Designing a minibinder for a Rerduovirus tail assembly chaperone

The site on this Rerduovirus tail assembly chaperone poses a mixed chemical problem. Its helices expose hydrophobic side chains, which are best kept out of water, right beside an acidic loop, whose charges are costly to bury. An 85-residue minibinder has to accommodate both, using mainly a helix and a strand. All structures and outcomes here are predictions from a structural model, plausible but not measured.

Target sequence: MSNTYSLDQLRADLDKEFAPVVIRVDGEDLVLRNVLRCGETERNAVLDLLAEFESDEDSAEDAEAVKRSLEVIREVLTVIVKDGKGKKLVDALDGDAALTMSVFSKWQAEAQVGEA

Starting binder: NLLKPEYEYKEEEIDTEETLKIILTVKGKGFVVIGSVTINKKDGTAKFSSDEEVYDPSVKLEVFVVIAKVFLRLLKFYLKYLKAN

The two are predicted to dock like this:
């Protein structure tokens, strides 16, 4: 059996296994990548955000903790949206906490695959 | 620490030859959230899981925030694992 593969076939296989979340904003499809479909630079950026957030969160009051959690979520979304379109997504969320959590929950759910 | 000090939380690690699993359990007043990540050591892929019980419906927004924080902590663990391996 040959070990020759089409790059397009491999991409399609990865798209099935690590499906993106697509959010349509003003007629444009914004693609929220699974973290494994991001590059190492983007993954390290997310890791840095999470490490910085964890350090700050320990001293926060309840209301400030919620605000900072939402800020970190928005920053993570900014990094993982394909083609540098993260700002367009976050701007469209317009600081709406419930909407922001809804989008994040969809992205989180794609990481929770195949539960039996 | 992404979680309020008044919550009860438990972190469990299950480390086998094939997988590494982290389970976070957070108990607050009127709710329980359990999240996990299972990392396949062979290919570095991961599966995340989240489950909750809410006994007091007035804390629903709080529970959504806790679920997100648990996921973010598990994501941080996974990204650290990827960087180290």
């Amino acid at each position: 059996m040959s070990n020759t593969y089409s790059l397009d076939q491999l991409r399609a296989d990865l798209d099935k296994e690590f499906a993106p979340v697509v959010i349509r904003v003003d007629g444009e499809d914004l693609v929220l990548r699974n973290v494994l479909r991001c590059g190492e630079t983007e993954r390290n950026a997310v890791l840095d955000l999470l490490a910085e957030f964890e350090s700050d969160e320990d001293s926060a009051e309840d209301a400030e903790a919620v605000k900072r959690s939402l800020e970190v979520i928005r920053e993570v979304l900014t990094v993982i949206v394909k083609d540098g379109k993260g700002k367009k997504l976050v701007d469209a969320l317009d600081g709406d906490a419930a909407l922001t959590m809804s989008v994040f929950s969809k992205w989180q759910a794609e990481a929770q695959v195949g539960e039996a | 620490n992404l979680l309020k000090p008044e919550y009860e939380y438990k972190e469990e690690e299950i480390d086998t030859e094939e997988t590494l699993k982290i389970i976070l359990t957070v108990k607050g007043k009127g709710f329980v959230v359990i999240g996990s990540v299972t990392i396949n050591k062979k290919d570095g892929t991961a599966k995340f899981s989240s489950d909750e019980e809410v006994y007091d419906p007035s804390v629903k927004l709080e529970v959504f925030v806790v679920i997100a924080k648990v996921f973010l902590r598990l994501l941080k663990f996974y990204l650290k694992y990827l960087k180290a391996n």

Every mutation is in the binder, and each trial is compared with the reference, the best design so far.

1. N1H+L79V ranks about level with the reference and is not kept. On the binder helix, Leu79 rests against target Arg43, Val46 and Leu47. Valine loses Val46 but holds the others, so a smaller hydrophobic side chain seems adequate. Binder residue 1 only grazes the target either way.

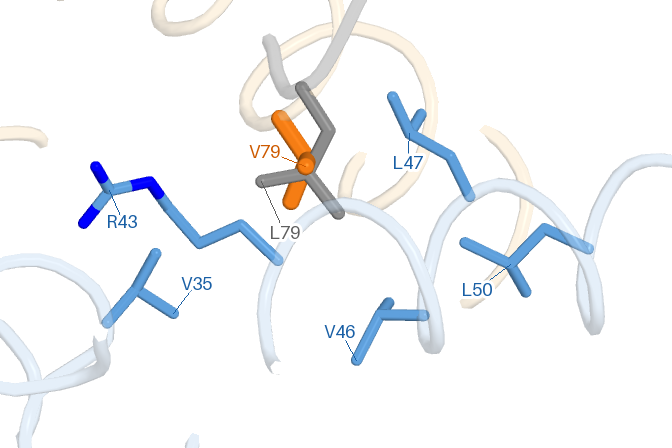
L79V, with the old side chain gray, the new one orange, and target residues including Arg43, Val46 and Leu47 blue. Only one of the repeated predictions is pictured each time, with dashes for its possible hydrogen bonds; the description keeps to bonds found in a majority of the models.

2. L79S+L82I ranks far lower, and the model cannot place the binder reliably. Binder Leu82 only skims target Leu36 and Arg43, and isoleucine preserves its character. The likelier cause is the small, polar serine, poorly suited to covering target Val46 and Leu47, though the mutations are not tested separately.

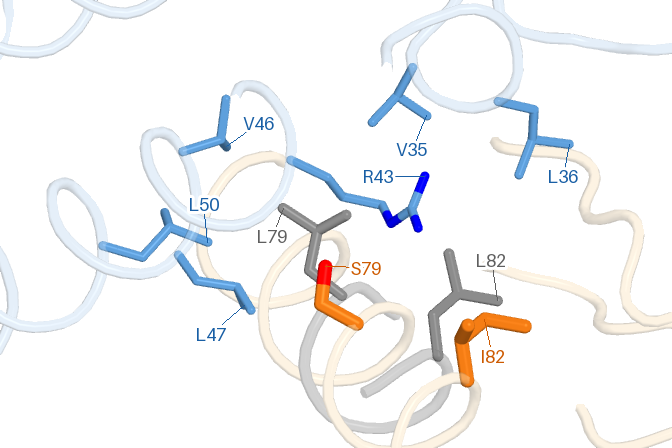
L79S+L82I beside target Leu36, Arg43, Val46 and Leu47.

3. F48N+L72F+Y78M comes out behind in the prediction. Binder Phe72 adds target Phe53, Val72 and Ile73 to the leucine's partners, Leu50 and Phe104. However, binder residue 48 leaves target Ala111, and residue 78 leaves target Leu36. Those losses may outweigh the added packing, but no single mutation can be blamed.

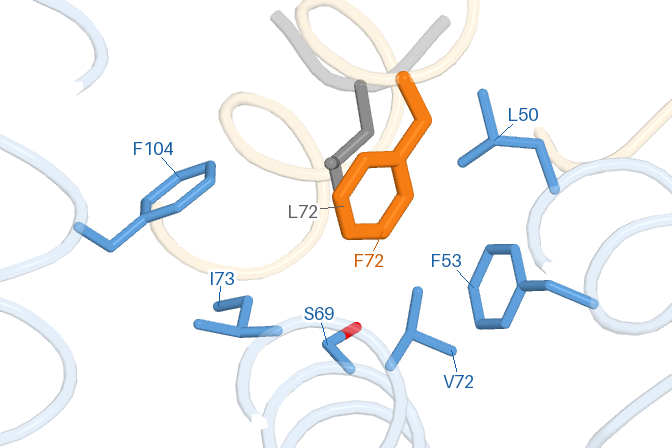
L72F among target Leu50, Phe53, Val72, Ile73 and Phe104.

4. K4Y leaves the ranking essentially unchanged and is set aside. Lys4, in the binder's N-terminal loop, forms a salt bridge with target Asp62, whereas tyrosine finds no lasting partner. The bridge appears to be worth little, as is common when water competes for both charges.

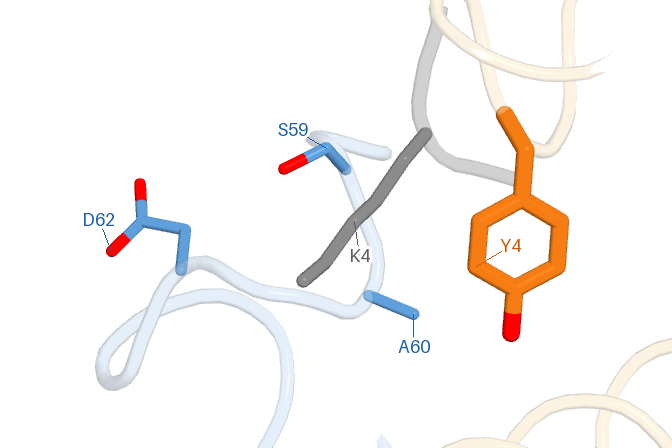
K4Y near target Ser59, Ala60 and Asp62.

5. L2I is computed to be neutral, so the reference stands. In the same binder loop, Leu2 brushes target Glu57, while isoleucine settles against target Glu54. Setting a hydrocarbon beside a different acidic residue probably offers little.

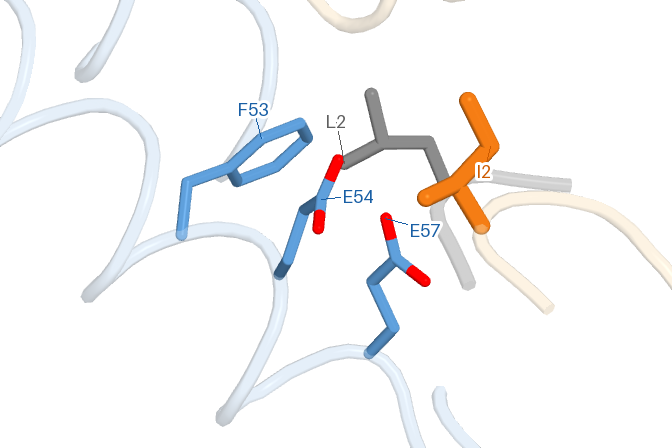
L2I near target Phe53, Glu54 and Glu57.

6. L3F ranks far higher and becomes the reference. Binder Leu3 has no persistent contact, and even phenylalanine only grazes target Ser59 and Glu61, too little to explain the gain directly. The binder shifts, however: its Asn1 makes a backbone hydrogen bond with target Ser59, its Lys4 moves from target Asp62 to Glu61, and its Tyr7 also meets Glu61. The benefit may come from this new seating against the acidic loop.

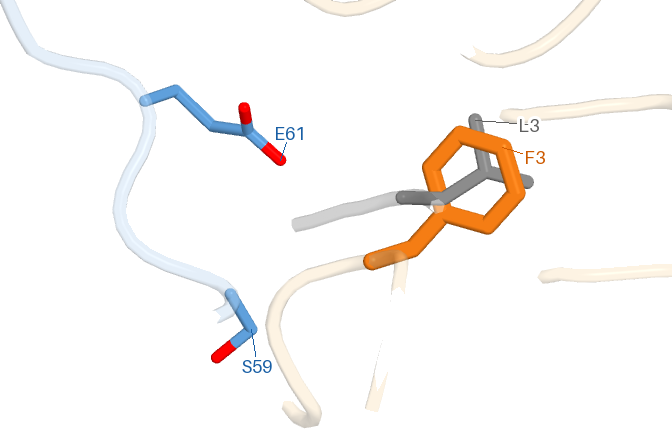
L3F beside target Ser59 and Glu61.

7. G44M+K76Y+L79Q is strongly disfavored by the calculation, which finds no dependable arrangement for the complex. In the reference, binder Gly44 lies at the edge of target Leu36, and binder Lys76 forms a salt bridge with target Glu54. Either replacement could matter, but glutamine echoes trial 2 by putting a polar group at position 79, opposite hydrophobic surface.

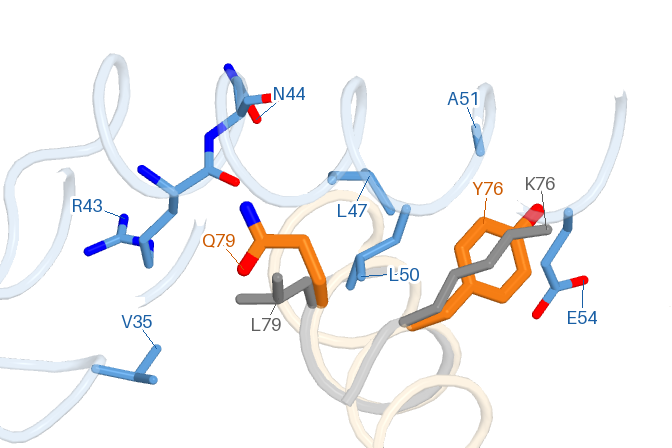
K76Y+L79Q, overlaid on the earlier design's pose, with target Arg43, Leu47, Leu50 and Glu54.

8. K76Y+K80L comes out about even and is not adopted. Binder Tyr76 gives up the salt bridge but still lies against target Leu50, Ala51 and Glu54, and adds Leu47. Binder residue 80 touches that same leucine before and after. The pose shifts, and new packing may simply offset lost polar bonds. Tolerance of Tyr76 here strengthens the suspicion of Gln79 in trial 7.

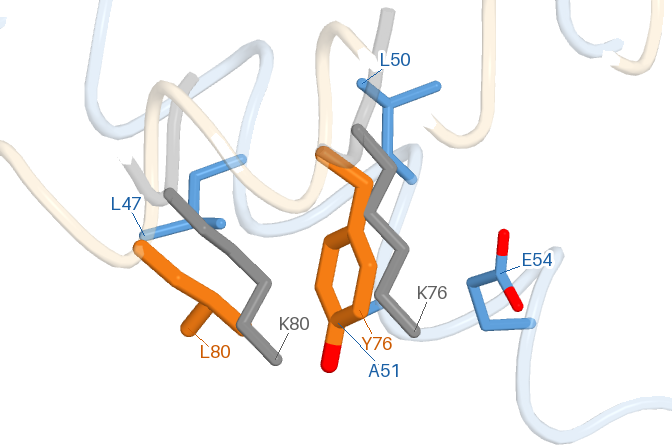
K76Y+K80L facing target Leu47, Leu50, Ala51 and Glu54.

9. V65S+K76Y+K80L comes out ahead in the prediction, and all three mutations carry forward. Binder Tyr76 and Leu80 sit as in trial 8, so V65S makes the difference in this background. On the binder helix, Val65 presses against target Glu61, Ala65 and Val66, while serine only skims target Asp62, Ala65 and Val66. A small, polar residue plausibly suits the edge of the acidic loop better.

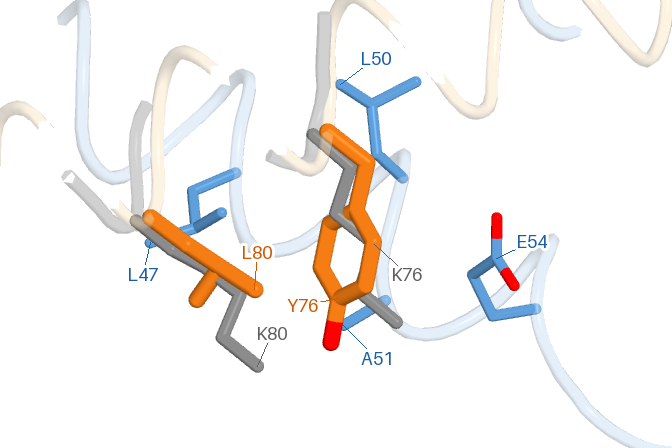
K76Y+K80L alongside target Leu47, Leu50, Ala51 and Glu54.

10. K47M+F71R is favored by the calculation, and both mutations join the reference. Binder Phe71 lies against target Met101, Phe104, Ser105 and Gln108. Arginine loses Met101 but keeps the rest, adding side-chain hydrogen bonds to Ser105 and Gln108. Its long stem and polar tip seem suited to this mixed surface. On the binder strand, residue 47 trades target Glu110 for a light touch on Val113, and may share the credit.

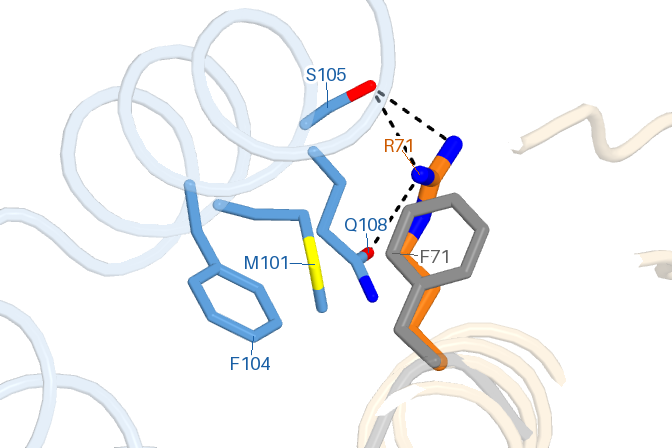
F71R beside target Met101, Phe104, Ser105 and Gln108.

11. A68M ranks about the same, so alanine stays. From the binder helix, Ala68 scarcely reaches target Ser69, Ile73 and Met101. Methionine fits against target Val66, Ser69, Leu70 and Met101, but the cost of immobilizing a flexible side chain may cancel the benefit.

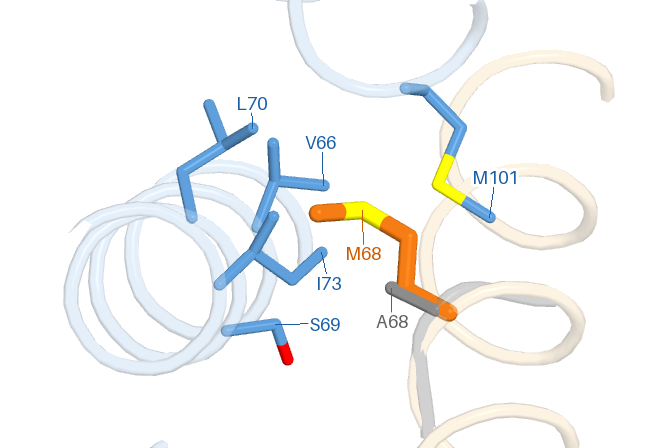
A68M among target Val66, Ser69, Leu70 and Met101.

12. K10E+T38I makes no appreciable difference to the prediction and is dropped. Both positions lie on binder strands and have no stable contact with the target before or after, which probably explains the indifference.

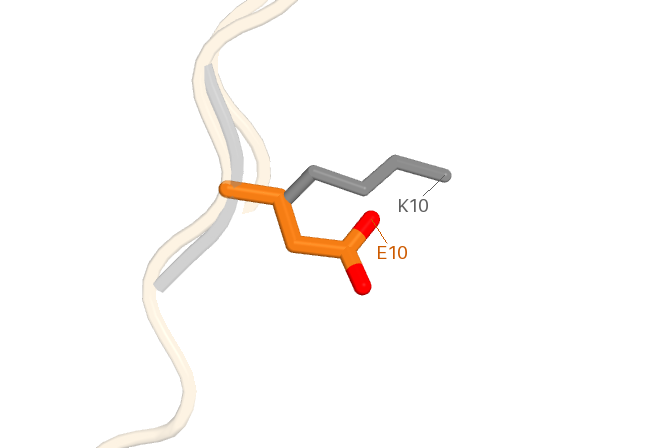
K10E, with no target residue close enough to draw.

13. L79I is about as likely to bind, by the model, as the reference, which keeps its leucine. Isoleucine holds on to target Leu47 and exchanges target Val46 for Val35. Together with the valine variant, this suggests that hydrophobic character matters more than exact shape at binder position 79.

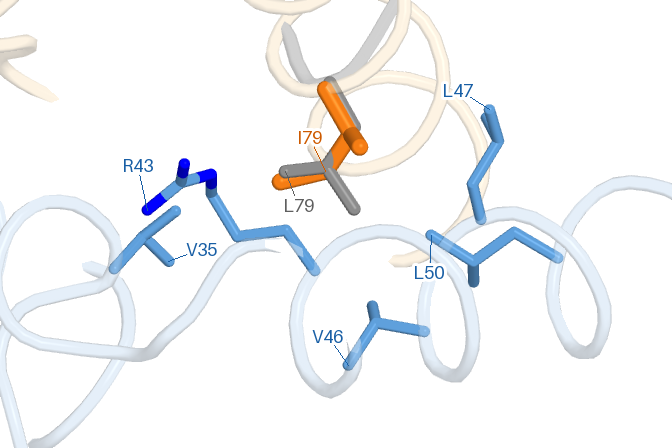
L79I near target Val35, Val46 and Leu47.

14. L61R+A68Y+R73K is computed to be unfavorable. Binder Leu61 covers target Asp62, Ala63 and Val66, whereas arginine retains only Ala63. Binder Tyr68 meets the same residues as methionine does in trial 11, and binder Lys73 preserves the salt bridge to target Glu54. Lost packing at 61 or a bulky ring at 68 could be responsible.

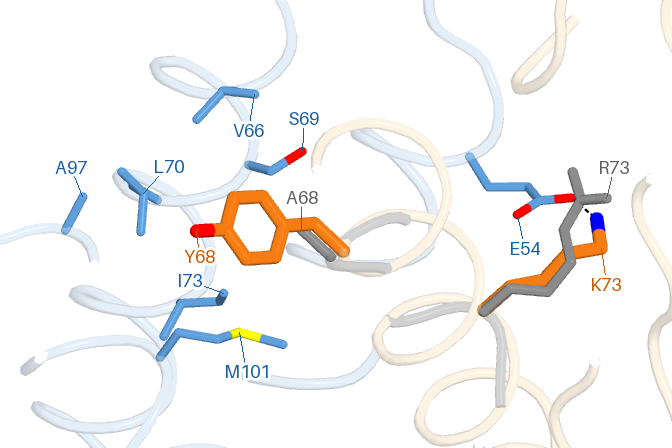
A68Y+R73K with target Glu54, Val66, Ser69, Leu70 and Met101.

15. G44K+A68L ranks alongside the reference without replacing it. Binder residue 44 only brushes target Leu36, whether glycine or lysine. Binder Leu68 reaches target Val66, Ser69, Leu70 and Met101, and again filling the space beyond alanine brings no evident reward.

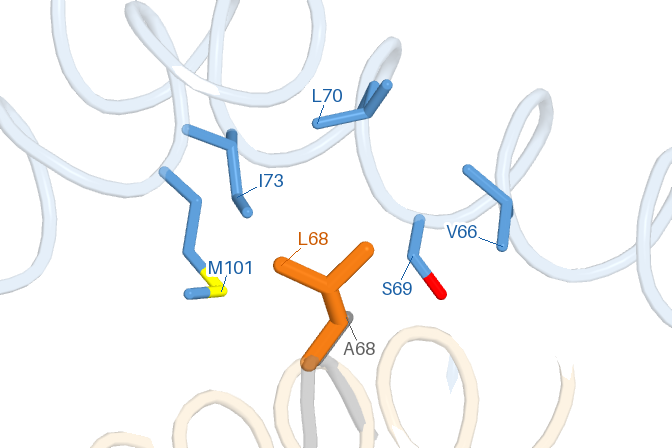
A68L among target Val66, Ser69, Leu70 and Met101.

16. K4N is neither favored nor disfavored, and lysine remains. Binder Lys4 leans on target Glu61, while asparagine makes backbone hydrogen bonds with target Ser59 and Glu61. As in trial 4, the side chain here appears to matter little.

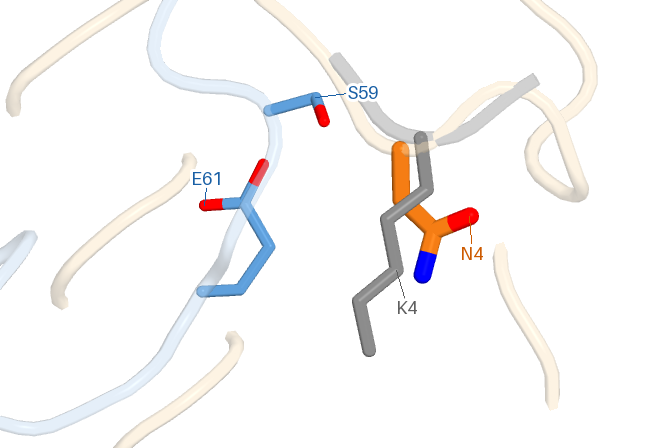
K4N beside target Ser59 and Glu61.

17. N1S+F48N+L72N is less likely to bind, by the model. Binder Leu72 nestles among target Leu50, Phe53, Ser69, Val72, Ile73 and Phe104, and asparagine keeps only Leu50. Binder Asn48 hydrogen-bonds to the backbone of target Gln108 but loses the ring's contact with Gln112. Binder Ser1 gains a backbone bond to target Asp58. The new bonds apparently cannot repay the lost packing, though the shares of 48 and 72 are unresolved.

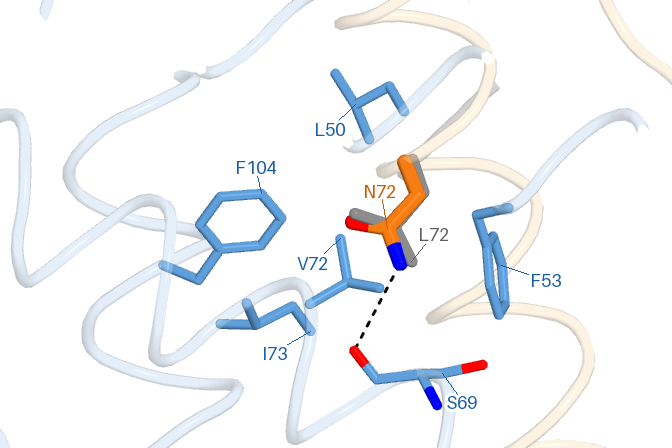
L72N among target Leu50, Phe53, Val72, Ile73 and Phe104.

18. Y7H+A46H+K69Y ranks lower. Binder Lys69 forms a salt bridge with target Glu61 and hydrogen-bonds to the backbone of target Asp58 and Ala60. Tyrosine abandons these, staying on target Phe53 and bonding to Glu54. Binder His46 loses alanine's backbone pairing with target Gln112 and Val113, and binder residue 7 lets go of target Glu61. Any of these losses could contribute.

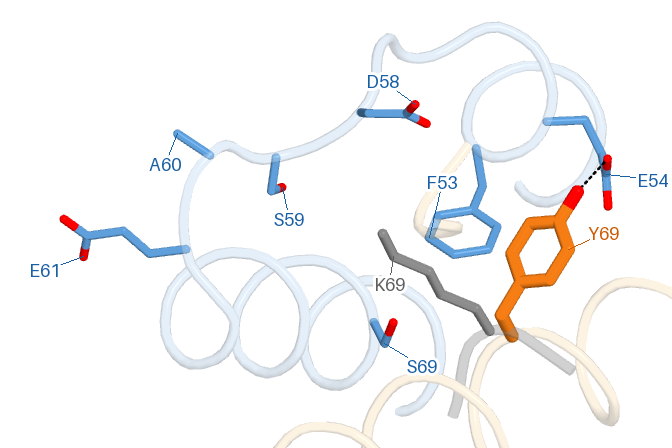
K69Y with target Phe53, Glu54, Asp58, Ala60 and Glu61.

The best design overall is the one from trial 10. It carries L3F+K47M+V65S+F71R+K76Y+K80L, ranks far higher than the start, and has a confidently predicted interface.

Final binder: NLFKPEYEYKEEEIDTEETLKIILTVKGKGFVVIGSVTINKKDGTAMFSSDEEVYDPSVKLEVFSVIAKVRLRLLYFYLLYLKAN

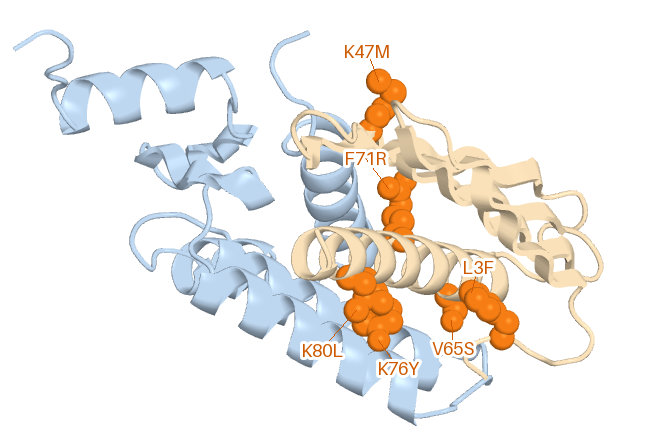
The final complex, with the target pale blue, the binder pale orange, and side chains that differ from the start as orange spheres.

Against this target, the predictions favor a binder helix with a hydrophobic face. Binder Phe64 covers target Leu70 and Met101, binder Leu72 and Leu75 meet target Leu50 and Phe104, and binder position 79 presents leucine, isoleucine or valine to target Leu47. On the binder strand, Ala46 pairs with the backbone of target Gln112 and Val113, with the binder's Phe48 packed alongside.

Around that core, the predictions favor matched polar chemistry: binder Lys69 and a small Ser65 engage target Glu61, and binder Arg71, introduced together with Met47, bonds to target Ser105 and Gln108. Phenylalanine is strongly preferred to leucine at binder position 3, perhaps through its effect on the pose.

The changes to avoid, each seen only in combination, are polar residues at binder positions 79 and 72, removal of the ring at 48, and disruption of the bonds made by 46 and 69. Enlarging binder residue 68 adds contact without improving the ranking, so matching the local chemistry appears to count for more than touching more of the target.